Mutational trials of a nanobody against a plasmid stabilization protein

The target is a plasmid stabilization protein from Hyphomicrobiales: MAAVVYSKRARADMLDLWLWIAEKNGPPIADTVIDRIEQRISSLERHPQMGPKRPDIARGARILVIERWLVLYTCDSDDVRIVRVIDGASDLRDIGWEE

The starting binder is a nanobody, numbered sequentially rather than by an antibody scheme: QVQLVESGGGLVQPGGSLRLSCAASGIILRFADAGWYRQAPGKQRELVARSTSRGSTEYADSVKGRFTISRDNDKSTVYLQMNSLKPEDTAVYYCNIENVFPGSGEYEESWGQGTQVTVSS

Backbone model:
């Protein structure tokens, strides 16, 4: 199974999302949503290449769609690095890929 | 501003137990990595136990099976349960937190003031 590691920027993305949901719906709902996203991301442990390649975003980029969110990641030698977790309506050309 | 307040250190006989606490304010602990390090006089600081935001744990070989790191994200507190204490566990124990800031991916590493653990007969 592949190891899944979140970048610091992806951790910040997840924190941003948690804070936004918690403000609107309260911490328990925010926890539930984040748990669901993390569970879907964990499927990359068994299927690291399930997200299609997106070289138009960055070399080695792959994307996994989870509900309304996009998970940008790389997969190298069965190691999965989560780079970003962003709103599906985001302009992918404007996204800071690294970091 | 992140503040780390450690408690639970003290003097204990060999074979005894202590529980260290690190109350972390100014962060959402769920999204932070946390750990305990220790430093004995004349020695380098060493990792004791680490808990990632994703729930993974890591232990120094010298403490495996005796020490347990845990966290309570709702109380923003990290714990180190230390059982079967030995004289070689004598050290100052430091809480370490790595948190990310919203919006940027910038991060901050924070250390507690340290709490003395002394194991002596």
């Amino acid at each position: 199974m592949a190891a899944v590691v979140y970048s610091k920027r992806a951790r910040a993305d997840m924190l941003d999302l948690w804070l936004w949901i918690a403000e609107k719906n309260g911490p328990p709902i925010a926890d539930t949503v984040i748990d669901r996203i993390e569970q879907r991301i964990s499927s990359l442990e068994r299927h690291p290449q399930m997200g299609p390649k997106r070289p138009d975003i960055a070399r080695g980029a792959r994307i996994l769609v989870i509900e309304r969110w996009l998970v940008l990641y790389t997969c190298d030698s069965d190691d999965v690095r989560i780079v970003r977790v962003i709103d599906g309506a985001s302009d992918l050309r404007d996204i800071g890929w690294e970091e | 501003q992140v503040q780390l307040v450690e408690s639970g250190g003290g003097l204990v006989q060999p074979g005894g137990s202590l529980r260290l606490s690190c109350a972390a304010s100014g962060i959402i602990l769920r999204f932070a990595d946390a750990g305990w390090y220790r430093q004995a006089p004349g020695k380098q600081r060493e990792l004791v136990a680490r808990s990632t935001s994703r729930g993974s744990t890591e232990y120094a070989d010298s403490v495996k099976g005796r020490f347990t790191i845990s966290r309570d994200n709702d109380k923003s507190t990290v714990y180190l349960q230390m059982n079967s204490l030995k004289p070689e566990d004598t050290a100052v124990y430091y809480c370490n937190i790595e948190n990310v800031f919203p919006g940027s991916g910038e991060y901050e590493e924070s250390w507690g003031q340290g709490t003395q653990v002394t194991v002596s007969s």

All structures and binding outcomes below come from prediction, and none has been measured.

Trial 1. The binder is mutated from S to L at position 53 in CDR2 and from V to P at position 100 in CDR3. S53 grazes target R11, while V100 rests against target K8, R11 and A12. The pair counts as a large loss for predicted binding, and the starting design remains the incumbent. The variant cannot be placed reliably on the target, so no contacts show which mutation is responsible.

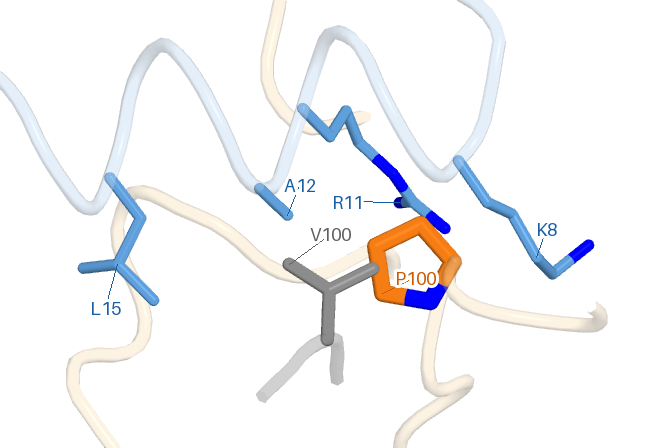
V to P at position 100, overlaid on the incumbent's pose, with the old side chain gray, the new one orange and target K8, R11, A12 and L15 blue. The close-ups each come from a single predicted structure, whose polar contacts are dashed; the text goes by what most predictions agree on, which may be fewer bonds.

Trial 2. The mutations are D to S at position 33 in CDR1 and R to G at position 54 in CDR2. D33 forms a salt bridge with target R11, and R54 lies against target Y6. The variant is predicted to roughly match the incumbent, which is retained. S33 and G54 only brush those partners, but binder E98 now pairs with target R11 and may compensate for the lost bridge.

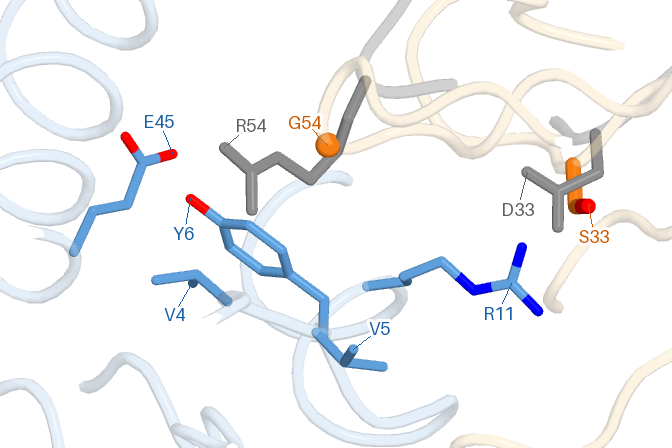
D to S at position 33 and R to G at position 54, with target V4, V5, Y6, R11 and E45.

Trial 3. R to H at position 30 in CDR1 is combined with R to N at position 54. R30 forms salt bridges with target D31, D35 and E38 and leans on I34 in the same helix, while R54 contacts target Y6. The predicted effect on binding is unfavorable. H30 reaches only target E38, to which it hydrogen-bonds; N54 still meets target Y6 and adds a hydrogen bond to the backbone of target V4. The lost salt bridges are the likelier cause, though neither mutation is isolated.

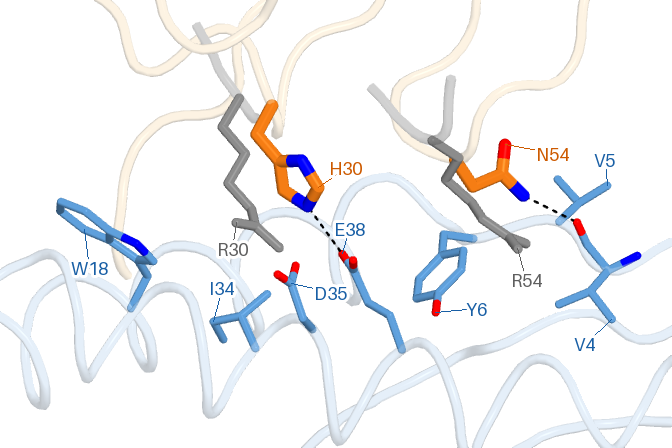
R to H at position 30 and R to N at position 54, with target residues including V4, Y6, I34, D35 and E38.

Trial 4. R to Q at position 30 places a neutral amide where arginine bridges target D31, D35 and E38. This ranks as a large loss for predicted binding. No dependable bound arrangement emerges. Glutamine can donate hydrogen bonds, but it probably lacks the charge and reach that this acidic cluster calls for.

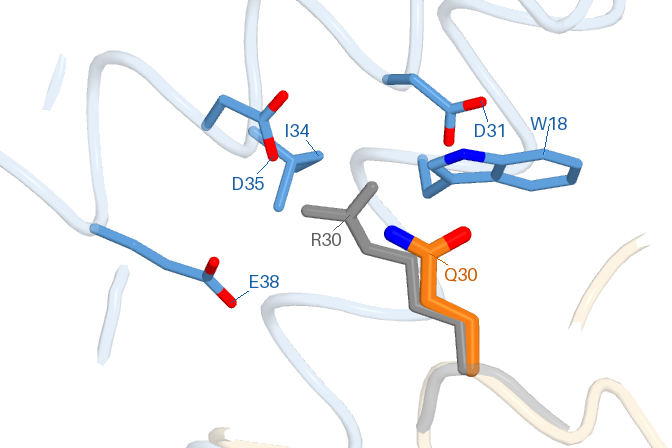
R to Q at position 30, overlaid on the incumbent's pose, with target W18, D31, I34, D35 and E38.

Trial 5. F to W at position 31 enlarges a CDR1 ring that sits among target M14, L15, W18 and I34. The variant is predicted to fall far short of the incumbent. Its placement on the target is uncertain, and one plausible reason is that the hydrophobic site between these helices has too little room for an indole.

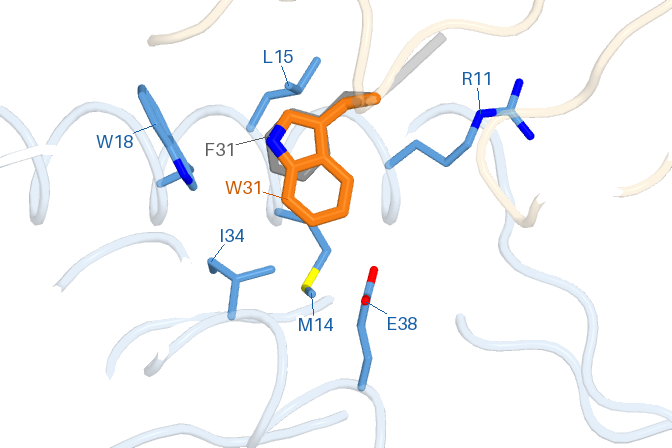
F to W at position 31, with target R11, M14, L15, W18, I34 and E38.

Trial 6. P to W at position 102 replaces a CDR3 proline that lies on target L15 and L19. The computed effect on binding is strongly unfavorable. The complex is too uncertain to assign contacts. Although tryptophan is hydrophobic, its bulk may keep the loop from settling against the two leucines.

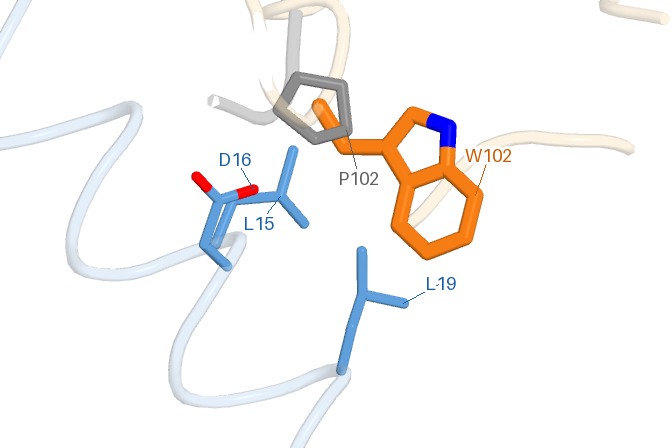
P to W at position 102, with target L15, D16 and L19.

Trial 7. F to L at position 101 alters a CDR3 residue in marginal contact with target A12. This is a win for predicted binding, and the variant becomes the incumbent. L101 only skims target A12 and L15, and binder F31 loses its contact with target I34, so the contacts do not explain the gain.

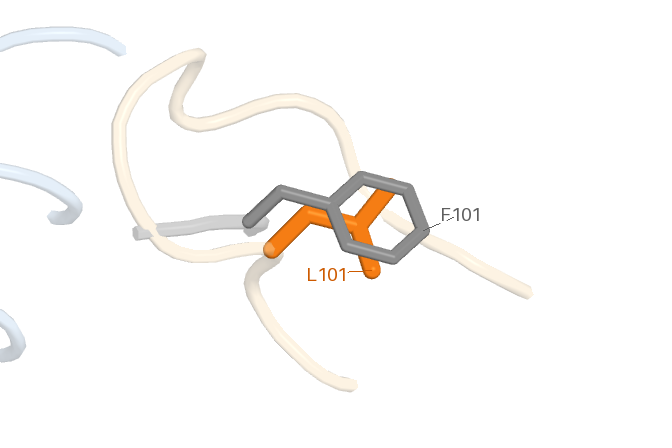
F to L at position 101, with no target residue near enough to be drawn.

Trial 8. R to Y at position 30 exchanges the arginine that pairs with target D31, D35 and E38 for an uncharged aromatic residue. The variant is expected to underperform the incumbent by a wide margin. Y30 lies against target D31, I34 and D35, and it hydrogen-bonds to target E38 and to both the side chain and backbone of D35. These neutral contacts apparently cannot replace the attraction between opposite charges.

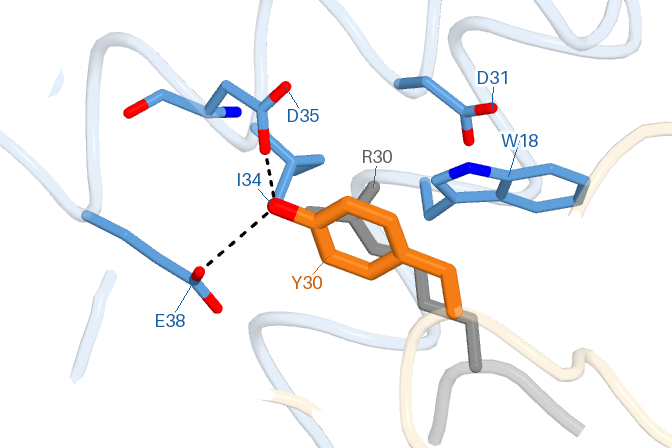
R to Y at position 30, with target W18, D31, I34, D35 and E38.

Trial 9. The mutation is Y to W at position 107 in CDR3. In the incumbent, Y107 rests on target R11 and hydrogen-bonds to it. The predicted effect on binding is about null, and the mutation is not kept. W107 gives up the hydrogen bond but lies against both target K8 and R11, which may be an even trade.

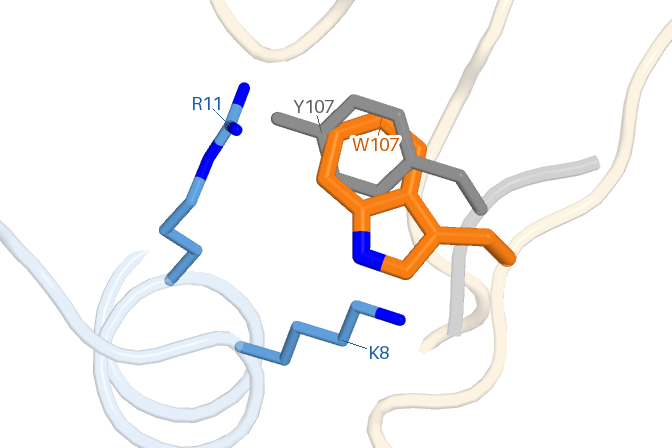
Y to W at position 107, with target K8 and R11.

Trial 10. R to G at position 54 accompanies P to G at position 102. R54 contacts target Y6, and P102 covers target L15 and L19. The pair is roughly neutral for predicted binding, so the incumbent stands. G54 has no persistent partner, and G102 only grazes target A12, L15 and D16. Neither original side chain seems essential, which suggests that the trouble in trial 6 is added bulk more than the loss of proline.

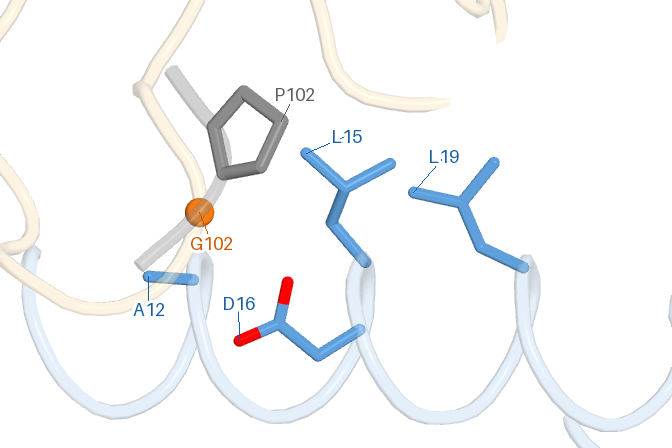
P to G at position 102, with target A12, L15, D16 and L19.

Trial 11. E to M at position 106 removes a CDR3 carboxylate that forms a salt bridge with target K8. In predicted binding the variant is about level with the incumbent, which stays. M106 makes no lasting contact with the target. The bridge therefore seems to contribute little, as is common for ion pairs that compete with water.

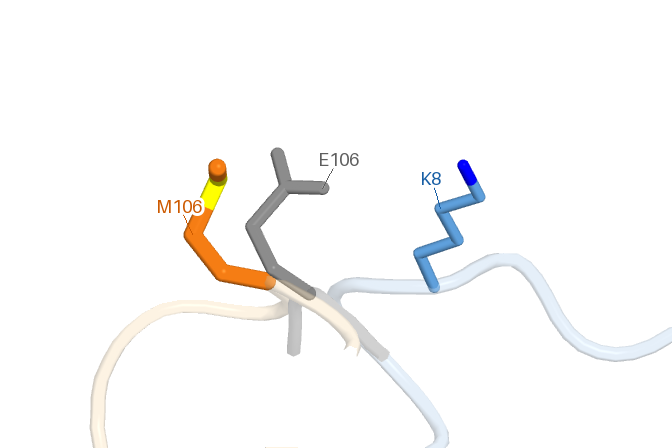
E to M at position 106, with target K8.

Trial 12. F to E at position 31 introduces a charge where the phenyl ring meets target M14, L15 and W18. The modelled effect on binding is strongly unfavorable. No reliable pose is found. A carboxylate would probably have to shed water here without gaining a polar partner, while also forfeiting the ring's hydrophobic contacts.

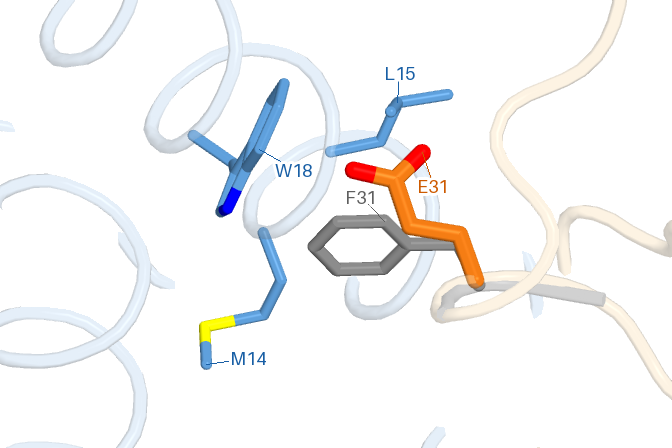
F to E at position 31, overlaid on the incumbent's pose, with target M14, L15 and W18.

Trial 13. Three mutations are made: R to E at position 54, P to L at position 102 and G to L at position 105. R54 contacts target Y6, P102 sits on target L15 and L19, and G105 in CDR3 brushes target K8 and A12. The set amounts to a large loss for predicted binding. The variant has no well-defined position on the target. Two leucines may crowd CDR3, but their effect cannot be separated from that of the charge reversal.

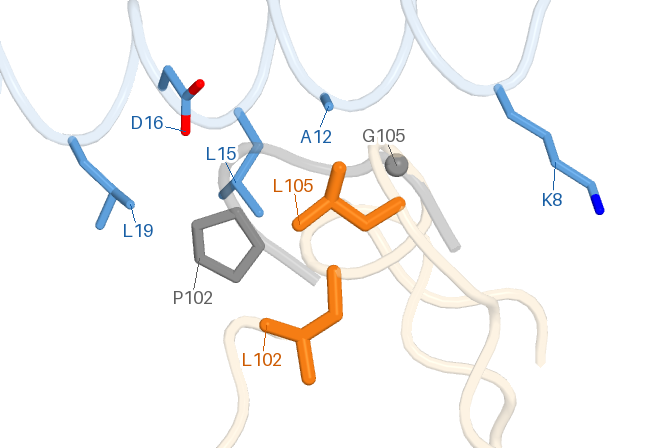
P to L at position 102 and G to L at position 105, overlaid on the incumbent's pose, with target K8, A12, L15, D16 and L19.

Trial 14. R to G at position 54 is paired with G to L at position 105. R54 leans on target Y6, and G105 lightly touches target K8 and A12. The variant is predicted to underperform the incumbent. G54 holds no stable contact, and L105 lies against target R9. Since G54 is tolerated in trials 2 and 10, the leucine is the likelier cause, perhaps because the loop needs the small size or flexibility of glycine.

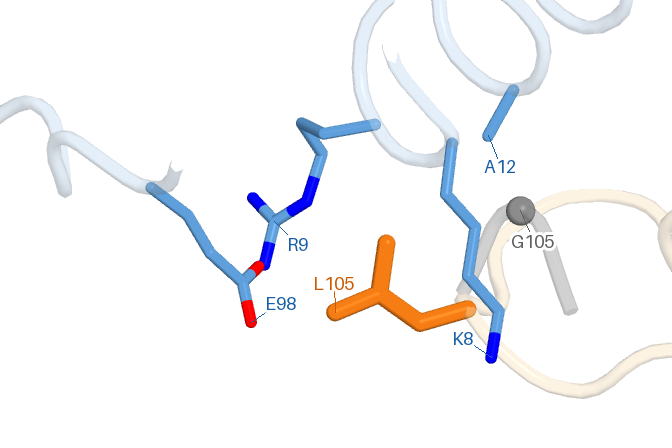
G to L at position 105, with the target's K8, R9, A12 and E98.

Trial 15. CDR3 receives S to K at position 104, E to D at position 106 and Y to R at position 107. S104 skims target K8, R9 and A12, E106 pairs with target K8, and Y107 contacts and hydrogen-bonds to target R11. The expected effect on binding is strongly unfavorable. No trustworthy complex results. Repulsion between two added positive charges and this basic stretch of the target is plausible, although no single mutation can be blamed.

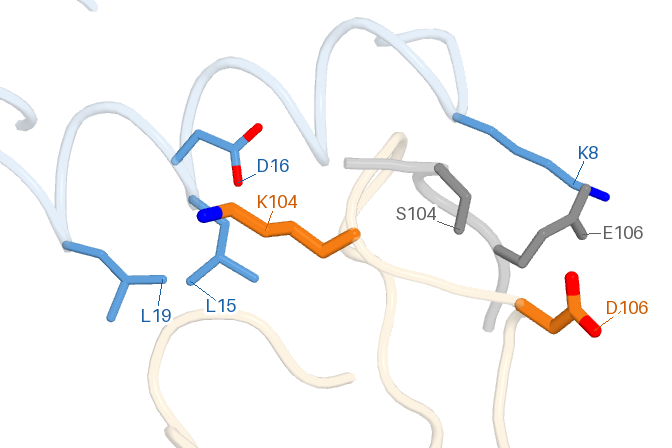
S to K at position 104 and E to D at position 106, overlaid on the incumbent's pose, with target K8, L15, D16 and L19.

Trial 16. The mutations are R to S at position 54 and V to P at position 100. R54 contacts target Y6, and V100 rests on target R11, A12 and L15. The pair is a win for predicted binding, and both join L101 in the new incumbent. S54 hydrogen-bonds to target R11, and P100 sits on target A12 and L15. Binder F31 regains target I34, binder S53 hydrogen-bonds to target R11, and binder Y107 bonds to the backbone of target K8. The new bonds and a stiffer loop may both help. Because P100 is accommodated here, L53 becomes the main suspect in trial 1, although the backgrounds differ.

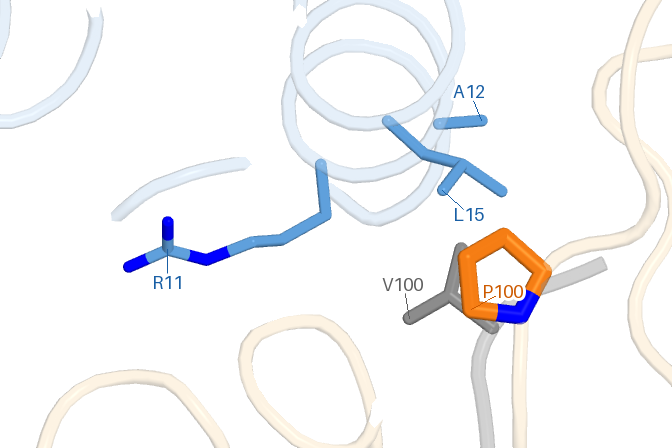
V to P at position 100, with target R11, A12 and L15.

Trial 17. This trial combines D to N at position 33, S to Y at position 54 and Y to W at position 107. In the incumbent, D33 has no regular target partner, S54 hydrogen-bonds to target R11, and Y107 lies along target K8 and bonds to its backbone. The variant is predicted to outbind the incumbent and replaces it. N33 grazes target K8, Y54 covers V5 and Y6 on the target's strand, and W107 keeps the K8 contacts while adding target R11. Binder R30 gains a hydrogen bond to the backbone of target D31, and its own backbone bonds to target R11, though the two arginines now bring like charges close. Since W107 alone is neutral in trial 9, the ring at position 54 is a plausible contributor, but the gain belongs to the set.

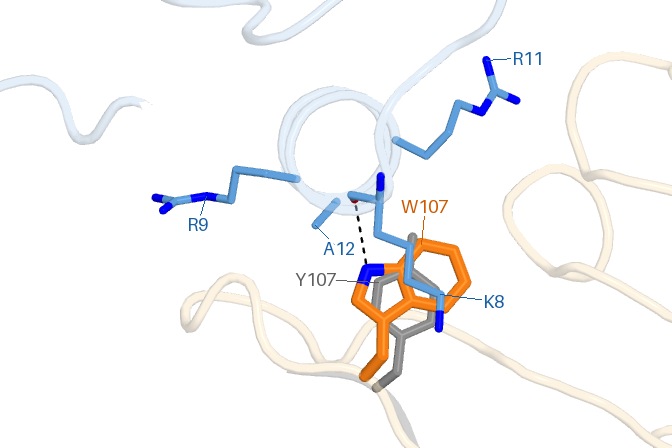
Y to W at position 107, with target K8, R9, R11 and A12.

Trial 18. Y to G at position 54 is made together with W to Y at position 107. Y54 lies on target V5 and Y6, while W107 contacts target K8 and R11 and bonds to the K8 backbone. The predicted effect on binding is unfavorable. G54 only brushes target R11, and Y107 retains just the K8 contacts. Binder F31 also loses target R11, as does binder R30, shedding both its backbone bond and the close like charge. Reduced aromatic contact at one or both mutated positions probably accounts for the decline.

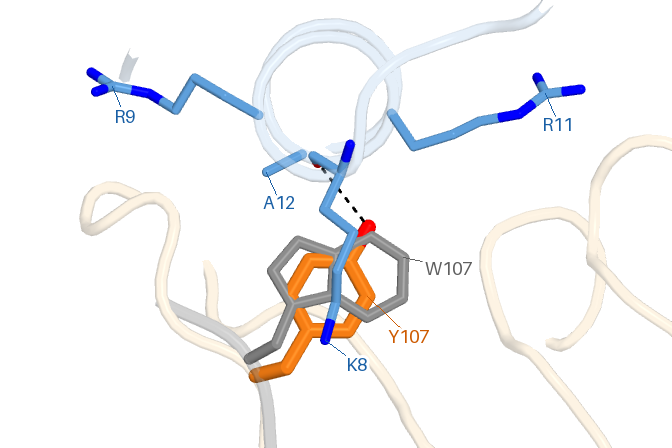
W to Y at position 107, with target K8, R9, R11 and A12.

Trial 19. E to P at position 98 replaces a CDR3 glutamate that forms a salt bridge with target K8. This is a large loss for predicted binding. P98 makes no sustained target contact, and binder R30 loses the interactions it acquires in trial 17. New contacts appear between binder I28 and target L19, and from binder N33 and the F31 backbone to target R11. The missing bridge may matter, and proline, which lacks a backbone NH, may also distort the base of the loop.

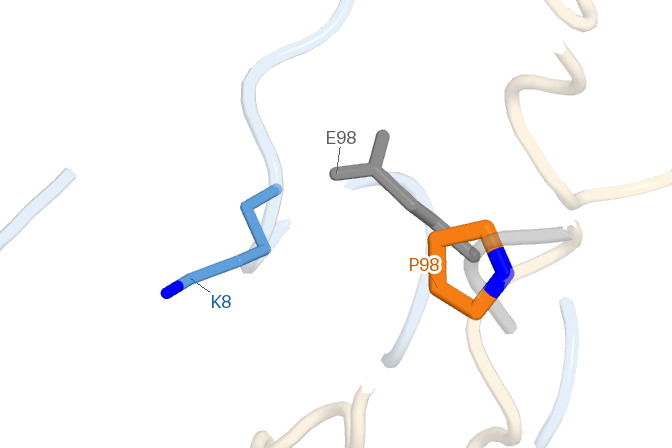
E to P at position 98, with target K8.

The best design overall is the incumbent from trial 17, which is predicted to bind far better than the starting nanobody and has a confidently modelled interface. It carries D to N at position 33, R to Y at position 54, V to P at position 100, F to L at position 101 and Y to W at position 107.

Its sequence is: QVQLVESGGGLVQPGGSLRLSCAASGIILRFANAGWYRQAPGKQRELVARSTSYGSTEYADSVKGRFTISRDNDKSTVYLQMNSLKPEDTAVYYCNIENPLPGSGEWEESWGQGTQVTVSS

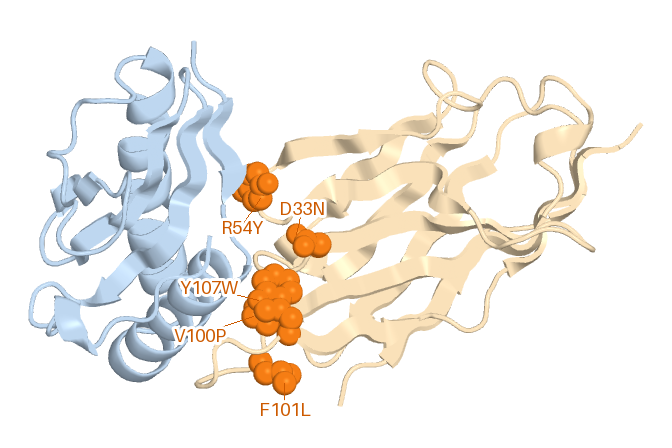
The whole final complex, with the target pale blue, the binder pale orange and the side chains that differ from the start as orange spheres.

Against this target, the predictions favor a binder anchored by two CDR1 residues. Position 30 calls for a long, positively charged side chain facing target D31, D35 and E38, and position 31 for a hydrophobic ring the size of phenylalanine among target M14, L15, W18 and I34. Binder I28 adjoins that patch, though it is never varied.

In CDR3, the predictions favor compact residues along the target helix bearing A12, L15, D16 and L19. Binder P100 and P102 supply the nonpolar contacts, and the G103 backbone hydrogen-bonds to target D16. Leucine is preferred to phenylalanine at position 101, for no evident structural reason. Target K8 and R11 are best met by an acidic residue at position 98, an aromatic one at position 107 and a small hydrogen-bonding one at position 53. Tyrosine at position 54 extends the interface to target V5 and Y6, although the evidence for positions 53, 54 and 100 comes only from combined mutations.

The predictions disfavor removing the charge at position 30, enlarging or charging position 31, adding bulk at position 102 and placing proline at position 98. Less directly, they also argue against leucine at position 53 or 105 and against extra positive charge facing target K8, R9 and R11.